The target is sel1 repeat family protein from *Campylobacter concisus*, and the binder is an 88-residue minibinder.

Target sequence: MKKSILFLAFAVLSLSANWDENMQNCINKSDAKACESFTKKLSSECENKDKTSCFLYADMLGRGLGVEKDMVRSYEIFKSLCENGSSEACYELATNICKETA

Starting binder, the first baseline: MEEKKEEIIKLIDEFIEVLKKVGRGQKETIKFLEEFKEAVKNLDKEKFEKGALYIKIKVMEIKKEGHPEYYEKALRIARRIVELLREL

Structure prediction before any mutation:
Amino acid sequence: MKKSILFLAFAVLSLSANWDENMQNCINKSDAKACESFTKKLSSECENKDKTSCFLYADMLGRGLGVEKDMVRSYEIFKSLCENGSSEACYELATNICKETA
Amino acid sequence: MEEKKEEIIKLIDEFIEVLKKVGRGQKETIKFLEEFKEAVKNLDKEKFEKGALYIKIKVMEIKKEGHPEYYEKALRIARRIVELLREL
Repeated sequence: MKKSILFLAFAVLSLSANWDENMQNCINKSDAKACESFTKKLSSECENKDKTSCFLYADMLGRGLGVEKDMVRSYEIFKSLCENGSSEACYELATNICKETA
Repeated sequence: MEEKKEEIIKLIDEFIEVLKKVGRGQKETIKFLEEFKEAVKNLDKEKFEKGALYIKIKVMEIKKEGHPEYYEKALRIARRIVELLREL
């Protein structure tokens, strides 16, 4: 069993994939640079097929946090995730119709 | 109005308990969520959107760490909080 490999992966994720510092500064302090760093990390993880990061990246696109607001691309990412079995993305599609007034 | 505020506050407390059970109850996270409860009490709507996004991110962290029962509970709580916030 490769517990050591899993532990090392957790340690790396805790140091770099822990979203807390950039996420905290982006959300709590409205720090535009932190928002860019957080969203770029999500985008990179999404390109590496992390569905959770794709979901959050699409959310950031729809909000314009750390990236130029792009509701069309946000919708397309949520739609793709929903079609591939993400019930969370399907839920966002239903509620995003109601959010268009933002 | 007061009933919705009280329900949201109780739901945030439940969310904090879920975070503690999965090892995500760090002091900075708890501090943010305690401040989120105060924002709800004061109808500080700028903090509503930030609080809702923060909670969504924490739900996805729980999913990423492979806690399926806690993930489903956290997701249900988070969605209910957002629904109620929209009514304030």

Every structure and every binding outcome described here is computed; none has been measured.

## Mutant 1: M60L and R79H

With M60L (binder helix 3) and R79H (binder helix 4) in place, the binder appears to underperform the baseline in predicted binding. The baseline is kept. M60 packs on target residues T52, F55 and L56; L60 keeps all three and adds W19. H79 still packs on target Y91, as R79 does. Elsewhere, binder E49 gains a salt bridge with target R63, but binder K56 stops packing on target F55 and D59. That last loss may explain the drop, though the two mutations can't be separated.

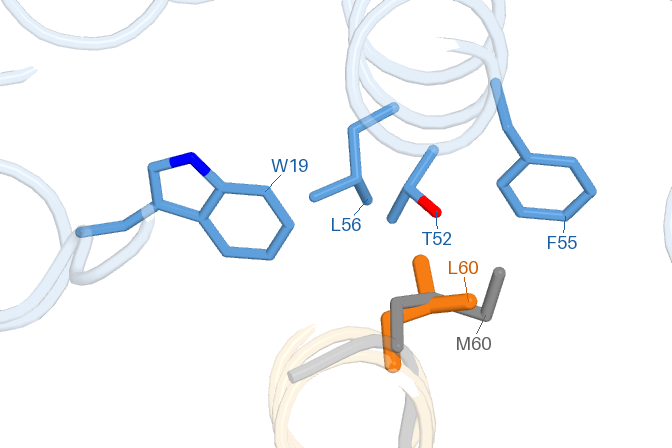
Close-up of M60L with target residues W19, T52, F55 and L56; the old side chain is gray, the new one orange and the target blue. Throughout, dashed lines are the polar contacts of just the one model drawn; the description keeps to bonds found in a majority of the models.

## Mutant 2: L53F, Y54P, M60E and K64S

Per the modelling, L53F, Y54P, M60E and K64S, all in binder helix 3, together appear to compromise predicted binding severely. The baseline stays put. In it, L53 packs on target I27 and R63, Y54 packs on M23, Q24 and I27 and hydrogen-bonds to Q24, M60 sits against T52, F55 and L56, and K64 forms salt bridges with E45 and D50. The mutant has no reliable placement, so its new contacts can't be read. Proline tends to disrupt helices, which is one likely contributor among four.

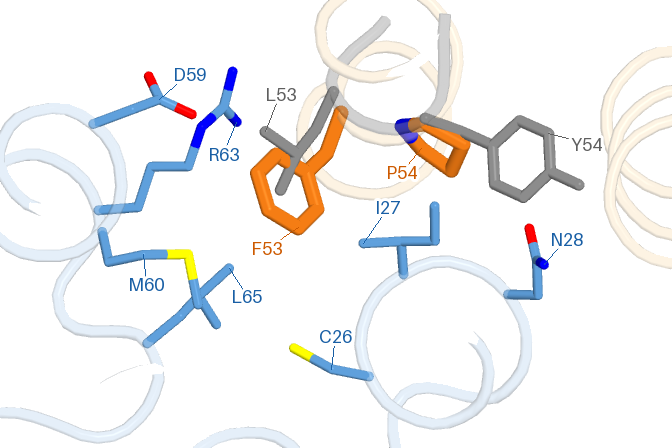
Close-up of L53F and Y54P with target residues C26, I27, N28, D59, M60, R63 and L65.

## Mutant 3: Y71K

Here is the call for Y71K, in binder helix 4: predicted binding is flat. The mutation is not carried forward. In the baseline, Y71 packs on target E88 and hydrogen-bonds to it. K71 makes a salt bridge with the same residue instead. Plausibly, one polar partnership simply stands in for another, since lysine's positive charge suits an acidic neighbor.

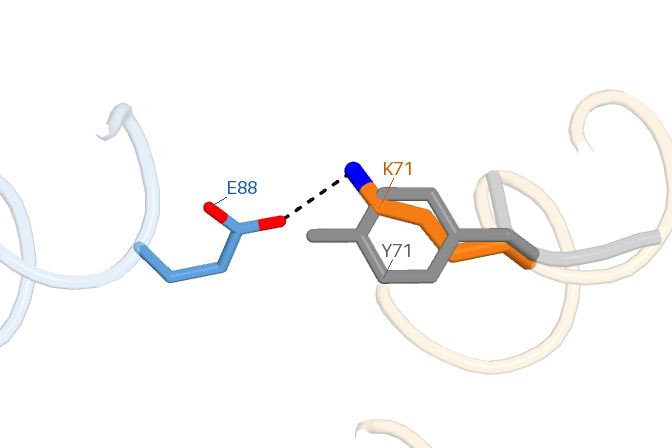
Close-up of Y71K with target residue E88.

## Mutant 4: Y71F

What Y71F does, basically, is boost predicted binding, and this mutant becomes the new baseline. The same helix 4 position now carries a tyrosine without its hydroxyl. The hydrogen bond to target E88 goes, and F71 makes only slight contact with that residue. Meanwhile, binder I57 starts packing on target I27. The change suggests that the hydrogen bond to E88 is dispensable, but these contacts don't fully explain why losing it should help.

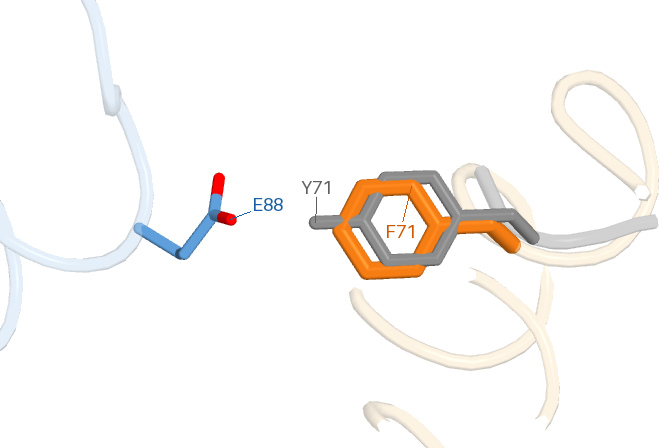
Close-up of Y71F with target residue E88.

## Mutant 5: K56E and K64I

Following K56E and K64I, both in binder helix 3, this binder is predicted to bind the target much less tightly. The baseline is unchanged. There, K56 packs on target F55 and D59 and forms salt bridges with D59 and E92, while K64 packs on W19 and forms salt bridges with E45 and D50. No dependable pose emerges for the mutant. A likely reason is charge: glutamate would face acidic residues where lysine was attracted to them, and isoleucine can't form a salt bridge at all.

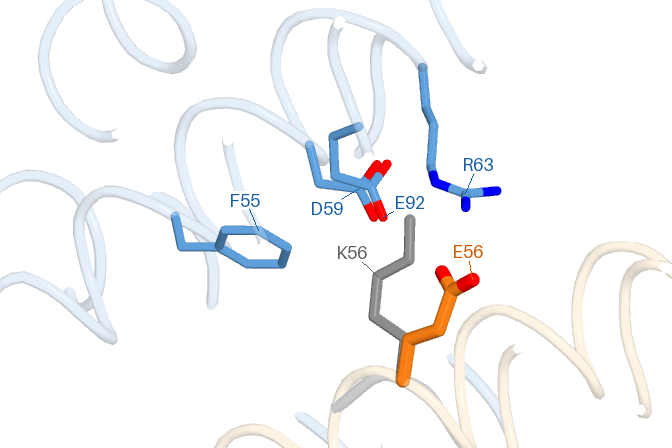
Close-up of K56E, laid onto the earlier design's pose, with target residues F55, D59, R63 and E92.

## Mutant 6: I57S

With I57S in place, the binder appears to underperform the baseline by a wide margin in predicted binding. The baseline keeps its isoleucine. This helix 3 residue packs on target M23, I27, F38 and L56, a largely greasy patch. The model finds no trustworthy placement for the serine version. As the only mutation here, it points to the position itself: serine is small and polar, so it probably can't replace the nonpolar surface that isoleucine offers.

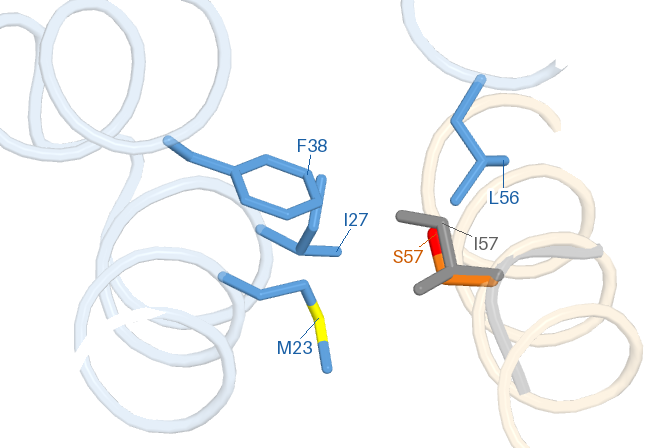
Close-up of I57S, laid onto the earlier design's pose, with target residues M23, I27, F38 and L56.

## Mutant 7: K50E, I57M, K64S and L75K

Per the modelling, K50E, I57M and K64S in binder helix 3, with L75K in helix 4, appear to compromise predicted binding heavily. The baseline stands. In it, K50 hydrogen-bonds to target S30, I57 packs on M23, I27, F38 and L56, K64 pairs with E45 and D50 and packs on W19, and L75 lightly touches E88. The mutant's pose is too uncertain to show what replaces them. Losing K64's positive charge opposite two acids may contribute, but the four mutations can't be untangled.

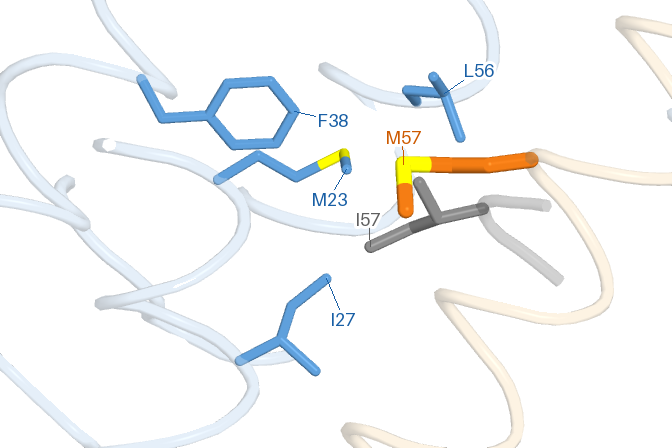
Close-up of I57M with target residues M23, I27, F38 and L56.

## Mutant 8: R24M, Q26K, E61Q and R79Y

Here is the call for R24M and Q26K in a binder loop, E61Q in helix 3 and R79Y in helix 4: predicted binding is up. All four mutations enter the baseline. R24 gives up its salt bridge with target D20, and K26 forms one with that same residue, where Q26 had no steady contact. Q61 still packs on target W19, as E61 did, and Y79 still packs on Y91. F71 now packs on E88, while E83 loses its hydrogen bond to Y91. One plausible benefit is that E61Q removes a negative charge close to acidic D20, but the credit belongs to the group.

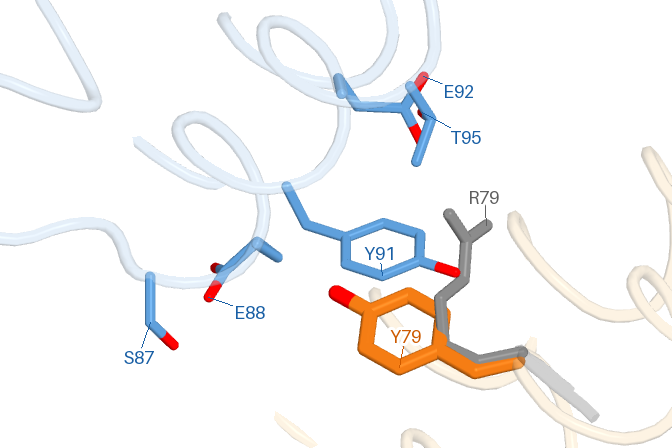
Close-up of R79Y with target residues S87, E88, Y91, E92 and T95.

## Mutant 9: K26L and E49A

What K26L (loop) and E49A (helix 3) do, basically, is reduce predicted binding. Neither is carried forward. K26 forms a salt bridge with target D20, and E49 forms one with R63; leucine and alanine are left with only faint contact at those residues. I57 also stops packing on target L56, and K64 on W19. Two uncharged side chains can't hold charged partners, which probably matters, though this pair doesn't show which loss counts more.

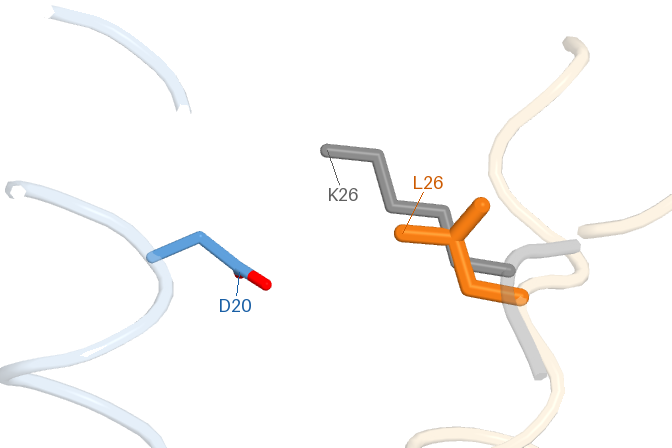
Close-up of K26L with target residue D20.

## Mutant 10: K26E, F32I, Q61S and K63E

Following K26E (loop), F32I (helix 2), Q61S and K63E (both helix 3), this binder is predicted to bind the target far less tightly. The baseline holds. K26 loses its salt bridge with target D20, F32 its packing on I27 though not on N28, and Q61 most of its contact with W19. K63 had a salt bridge with E88; E63 instead sits near that like charge and hydrogen-bonds to T52. Y54 also loses Q24, while Y79 gains hydrogen bonds to E92 and the backbone of E88. Reversing two lysines beside an acidic surface is a likely part of the problem.

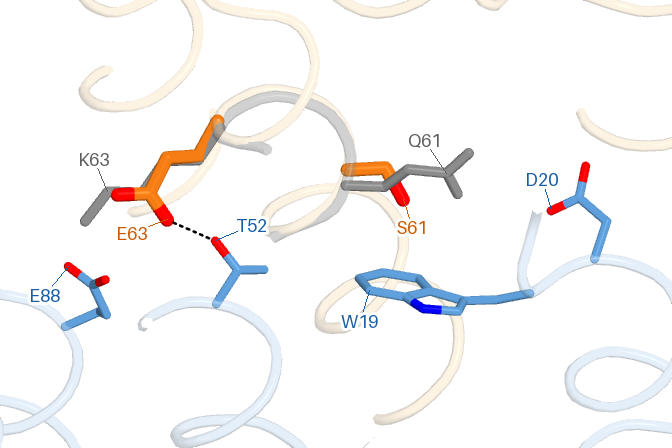
Close-up of K63E and Q61S with target residues W19, D20, T52 and E88.

## Mutant 11: I57V and Y79R

With I57V (helix 3) and Y79R (helix 4) in place, the binder appears to match the baseline in predicted binding, and the baseline is retained. V57 still packs on target M23, F38 and L56 but no longer on I27. R79 packs on Y91, just as Y79 does. F71 stops packing on E88. Valine is slightly smaller than isoleucine but equally nonpolar, which may be why the pair is tolerated.

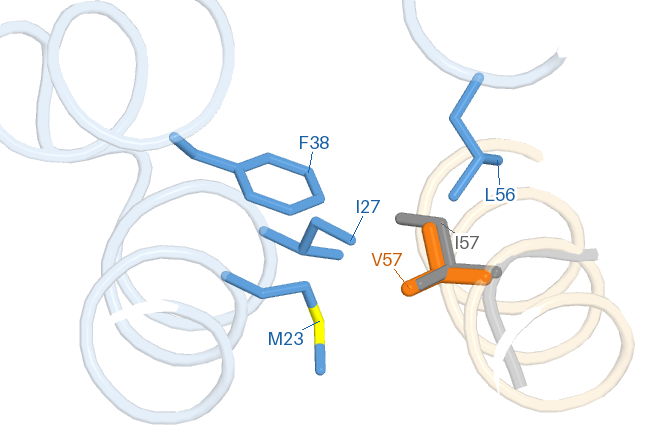
Close-up of I57V with target residues M23, I27, F38 and L56.

## Mutant 12: K50V, Y54F, Q61A and L75T

Per the modelling, K50V, Y54F and Q61A in helix 3, with L75T in helix 4, appear to compromise predicted binding strongly. The baseline carries on. K50 loses its hydrogen bond to target S30, leaving V50 with slight contact at I27. F54 keeps M23 and I27 but loses both its packing on Q24 and its hydrogen bond there. A61 no longer reaches W19, and T75 no longer packs on E88. K56 and K64 lose packing too. The shared theme is probably lost polar and packing contacts, with no single culprit identified.

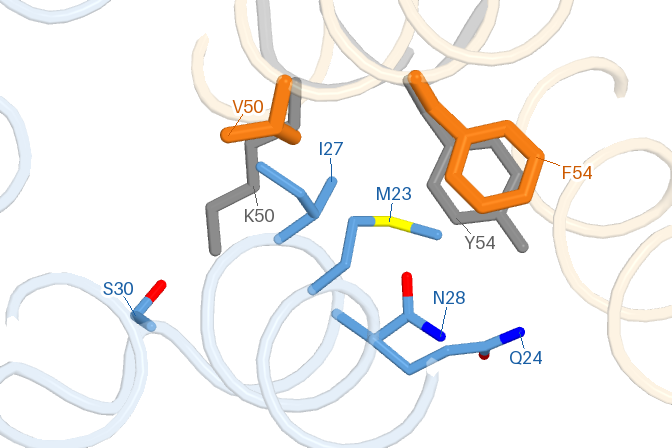
Close-up of Y54F and K50V with target residues M23, Q24, I27, N28 and S30.

## Mutant 13: I62M

Here is the call for I62M, in binder helix 3: predicted binding is down. The isoleucine stays in the baseline. Neither I62 nor M62 has a steady contact with the target. The only listed difference at the interface is that F71 stops packing on target E88. That is thin evidence, and the contacts don't really explain the result.

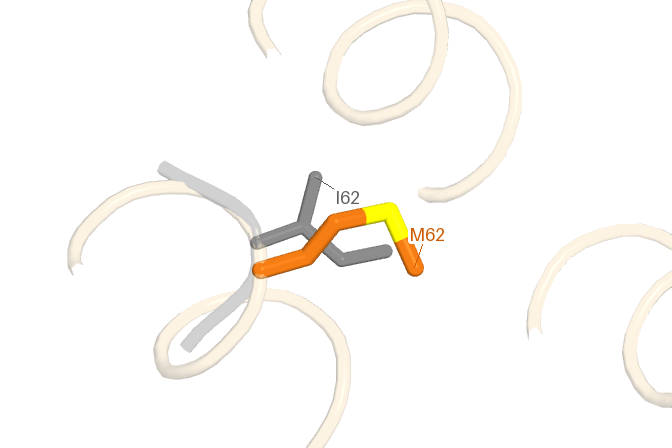
Close-up of I62M, with no target residue close enough to be drawn.

## Mutant 14: K31E and A78H

What K31E (helix 2) and A78H (helix 4) do, basically, is boost predicted binding, and both join the baseline. Neither position has steady target contact before or after. The changes appear elsewhere: T29 gains a hydrogen bond to target Q24, K58 starts packing on M23, and F71 stops packing on E88. The two gains may help, but the contacts don't show how these mutations bring them about, or which one matters.

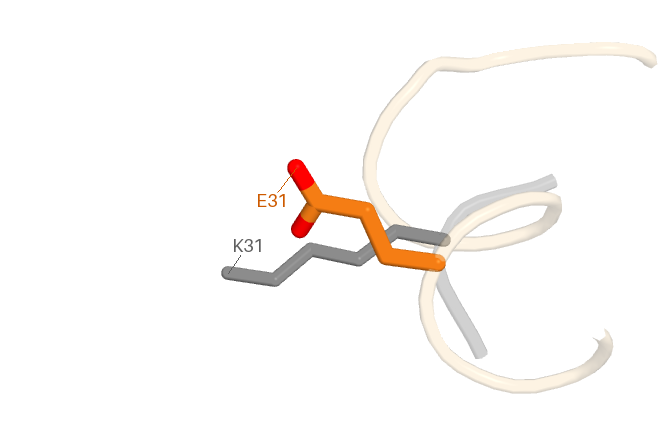
Close-up of K31E, with no target residue close enough to be drawn.

## Mutant 15: E28P, E49Q, K56M and K63Q

Following E28P (helix 2), E49Q, K56M and K63Q (all helix 3), this binder is predicted to bind the target much less tightly. The baseline is untouched. P28 keeps only a slight contact with target Q24. Q49 loses the salt bridge with R63, M56 keeps its packing on F55 but loses salt bridges with D59 and E92, and Q63 swaps its salt bridge with E88 for a hydrogen bond to T52. Y79 gains a hydrogen bond to E92, while M60 stops packing on E88. Removing so many charged pairs at once is a reasonable explanation.

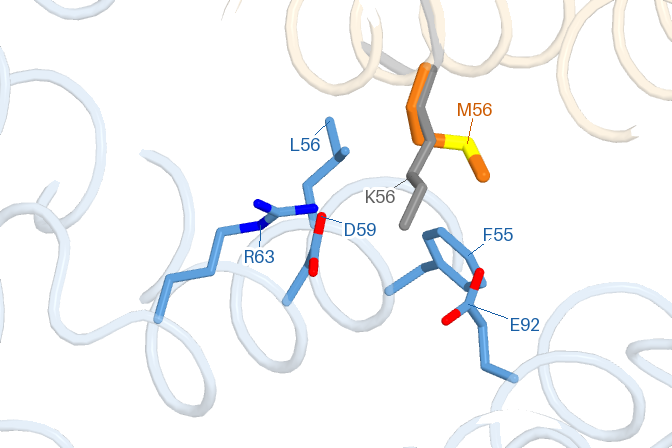
Close-up of K56M with target residues F55, L56, D59, R63 and E92.

## Mutant 16: K26I, I57P, Q61L and K64Y

With K26I (loop), I57P, Q61L and K64Y (all helix 3) in place, the binder appears to underperform the baseline drastically in predicted binding. The baseline remains. In it, K26 pairs with target D20, I57 fills the M23, I27, F38 and L56 patch, Q61 packs on W19 and hydrogen-bonds to D20, and K64 packs on W19 and pairs with E45 and D50. The mutant's placement is unresolved. Proline's poor fit within helices is a likely factor, alongside the loss of two lysine charges.

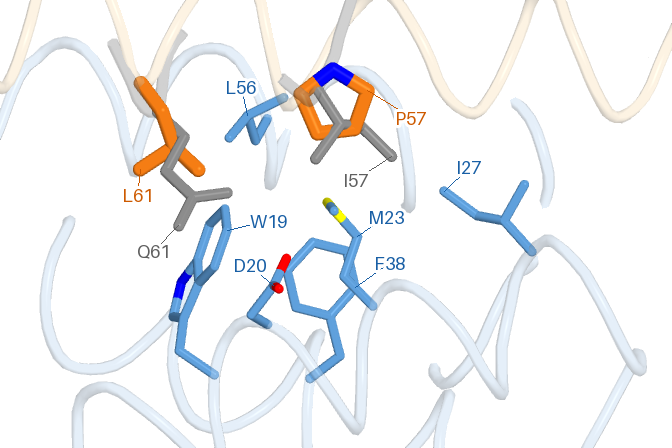
Close-up of I57P and Q61L with target residues W19, D20, M23, I27, F38 and L56.

## Mutant 17: M60H

Per the modelling, M60H, in binder helix 3, appears to be neutral for predicted binding. The baseline keeps methionine. M60 packs on target T52, F55, L56 and E88; H60 loses T52 but holds the other three. F71 regains packing on E88, while K56 stops packing on F55. Histidine's aromatic ring can still pack against nonpolar neighbors, which may be why so little changes.

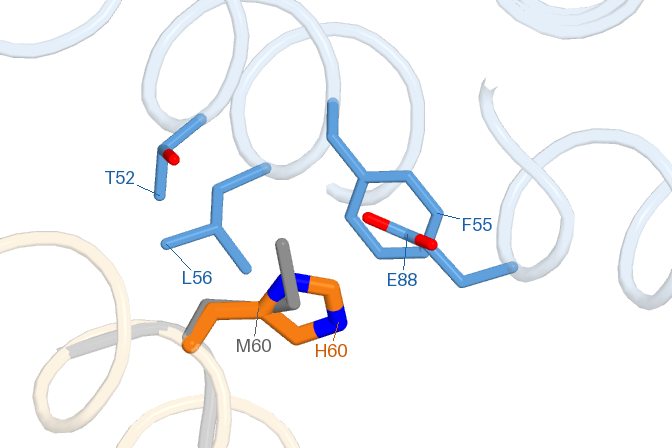
Close-up of M60H with target residues T52, F55, L56 and E88.

## Mutant 18: G25A, E49D, Y70G and Y79R

Here is the call for G25A (loop), E49D (helix 3), Y70G and Y79R (both helix 4): predicted binding is flat. None of them is adopted. Positions 25 and 70 have no steady target contact either way. D49 loses the salt bridge with target R63, perhaps because aspartate is shorter than glutamate. R79 packs on Y91 as Y79 does, and T29 loses its hydrogen bond to Q24. Apparently these losses are small or offset one another.

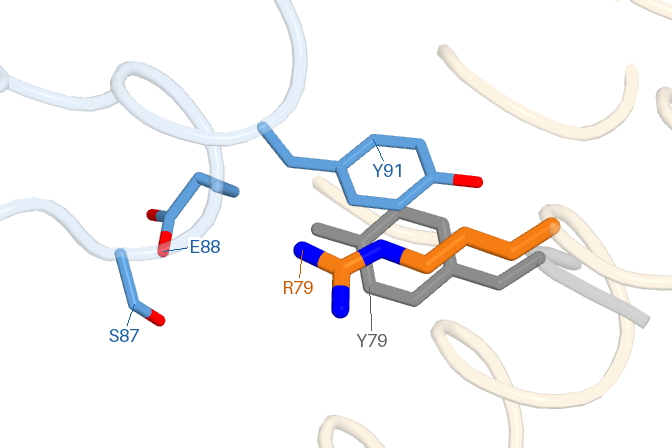
Close-up of Y79R with target residues S87, E88 and Y91.

## Mutant 19: E49G

What E49G does, basically, is leave predicted binding as it was, so the baseline does not change. Glycine has no side chain to keep the helix 3 salt bridge with target R63, and no steady contact replaces it. Since this mutation stands alone, it suggests that the salt bridge adds little to predicted binding.

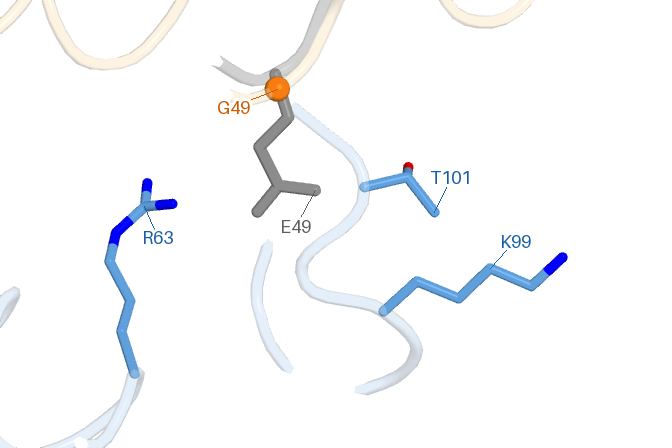
Close-up of E49G with target residues R63, K99 and T101.

## The final design

The best design is the baseline set by K31E and A78H, which also carries Y71F, R24M, Q26K, E61Q and R79Y. It is predicted to bind far better than the starting binder, and its modelled interface is confident.

Final binder: MEEKKEEIIKLIDEFIEVLKKVGMGKKETIEFLEEFKEAVKNLDKEKFEKGALYIKIKVMQIKKEGHPEYFEKALRIHYRIVELLREL

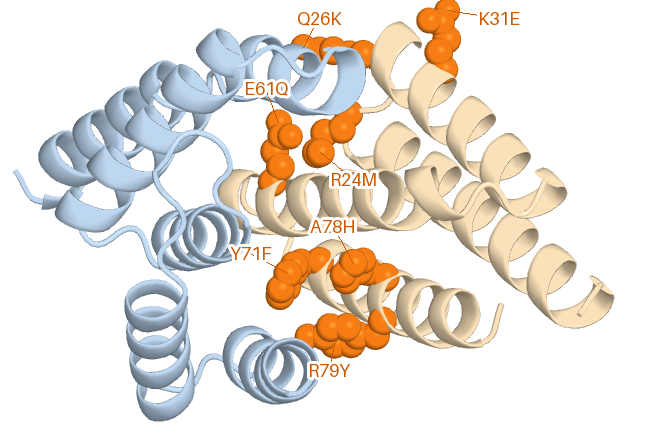
The whole final complex, with the target pale blue, the binder pale orange and the side chains that differ from the start shown as orange spheres.

## What this target wants from a binder

The predictions favor a binder whose helix 3 carries most of the interface. At its center, position 57 wants a nonpolar side chain against target M23, I27, F38 and L56. Serine alone is predicted to be very damaging, while valine is tolerated alongside Y79R. Nearby, L53 and Y54 cover I27 and its neighbors, and F32 in helix 2 adds to that patch. Changes at these three were tested only in groups that fared far worse, so their individual weight is uncertain. Position 60 packs against F55 and L56, and histidine there does as well as methionine.

Around that core, the target is rich in acids, and the predictions favor lysines to meet them: K56 for D59 and E92, K63 for E88, K64 for E45 and D50, and K26 for D20. Every mutant that removes one of these lysines is predicted to be worse, usually by a lot, but always with other mutations present. At position 61, near D20 and W19, glutamine came in with a winning group, and its replacements appeared only in losing ones.

Other positions look more forgiving. The salt bridge from E49 to R63 seems dispensable, position 79 can pack on Y91 as tyrosine or arginine, and position 71 does best as phenylalanine. Contacts aren't everything, either: I62M is predicted to hurt without touching the target.

What the predictions advise against is polar replacement of I57, proline within helix 3, and acidic or uncharged side chains where lysines face the target's acids.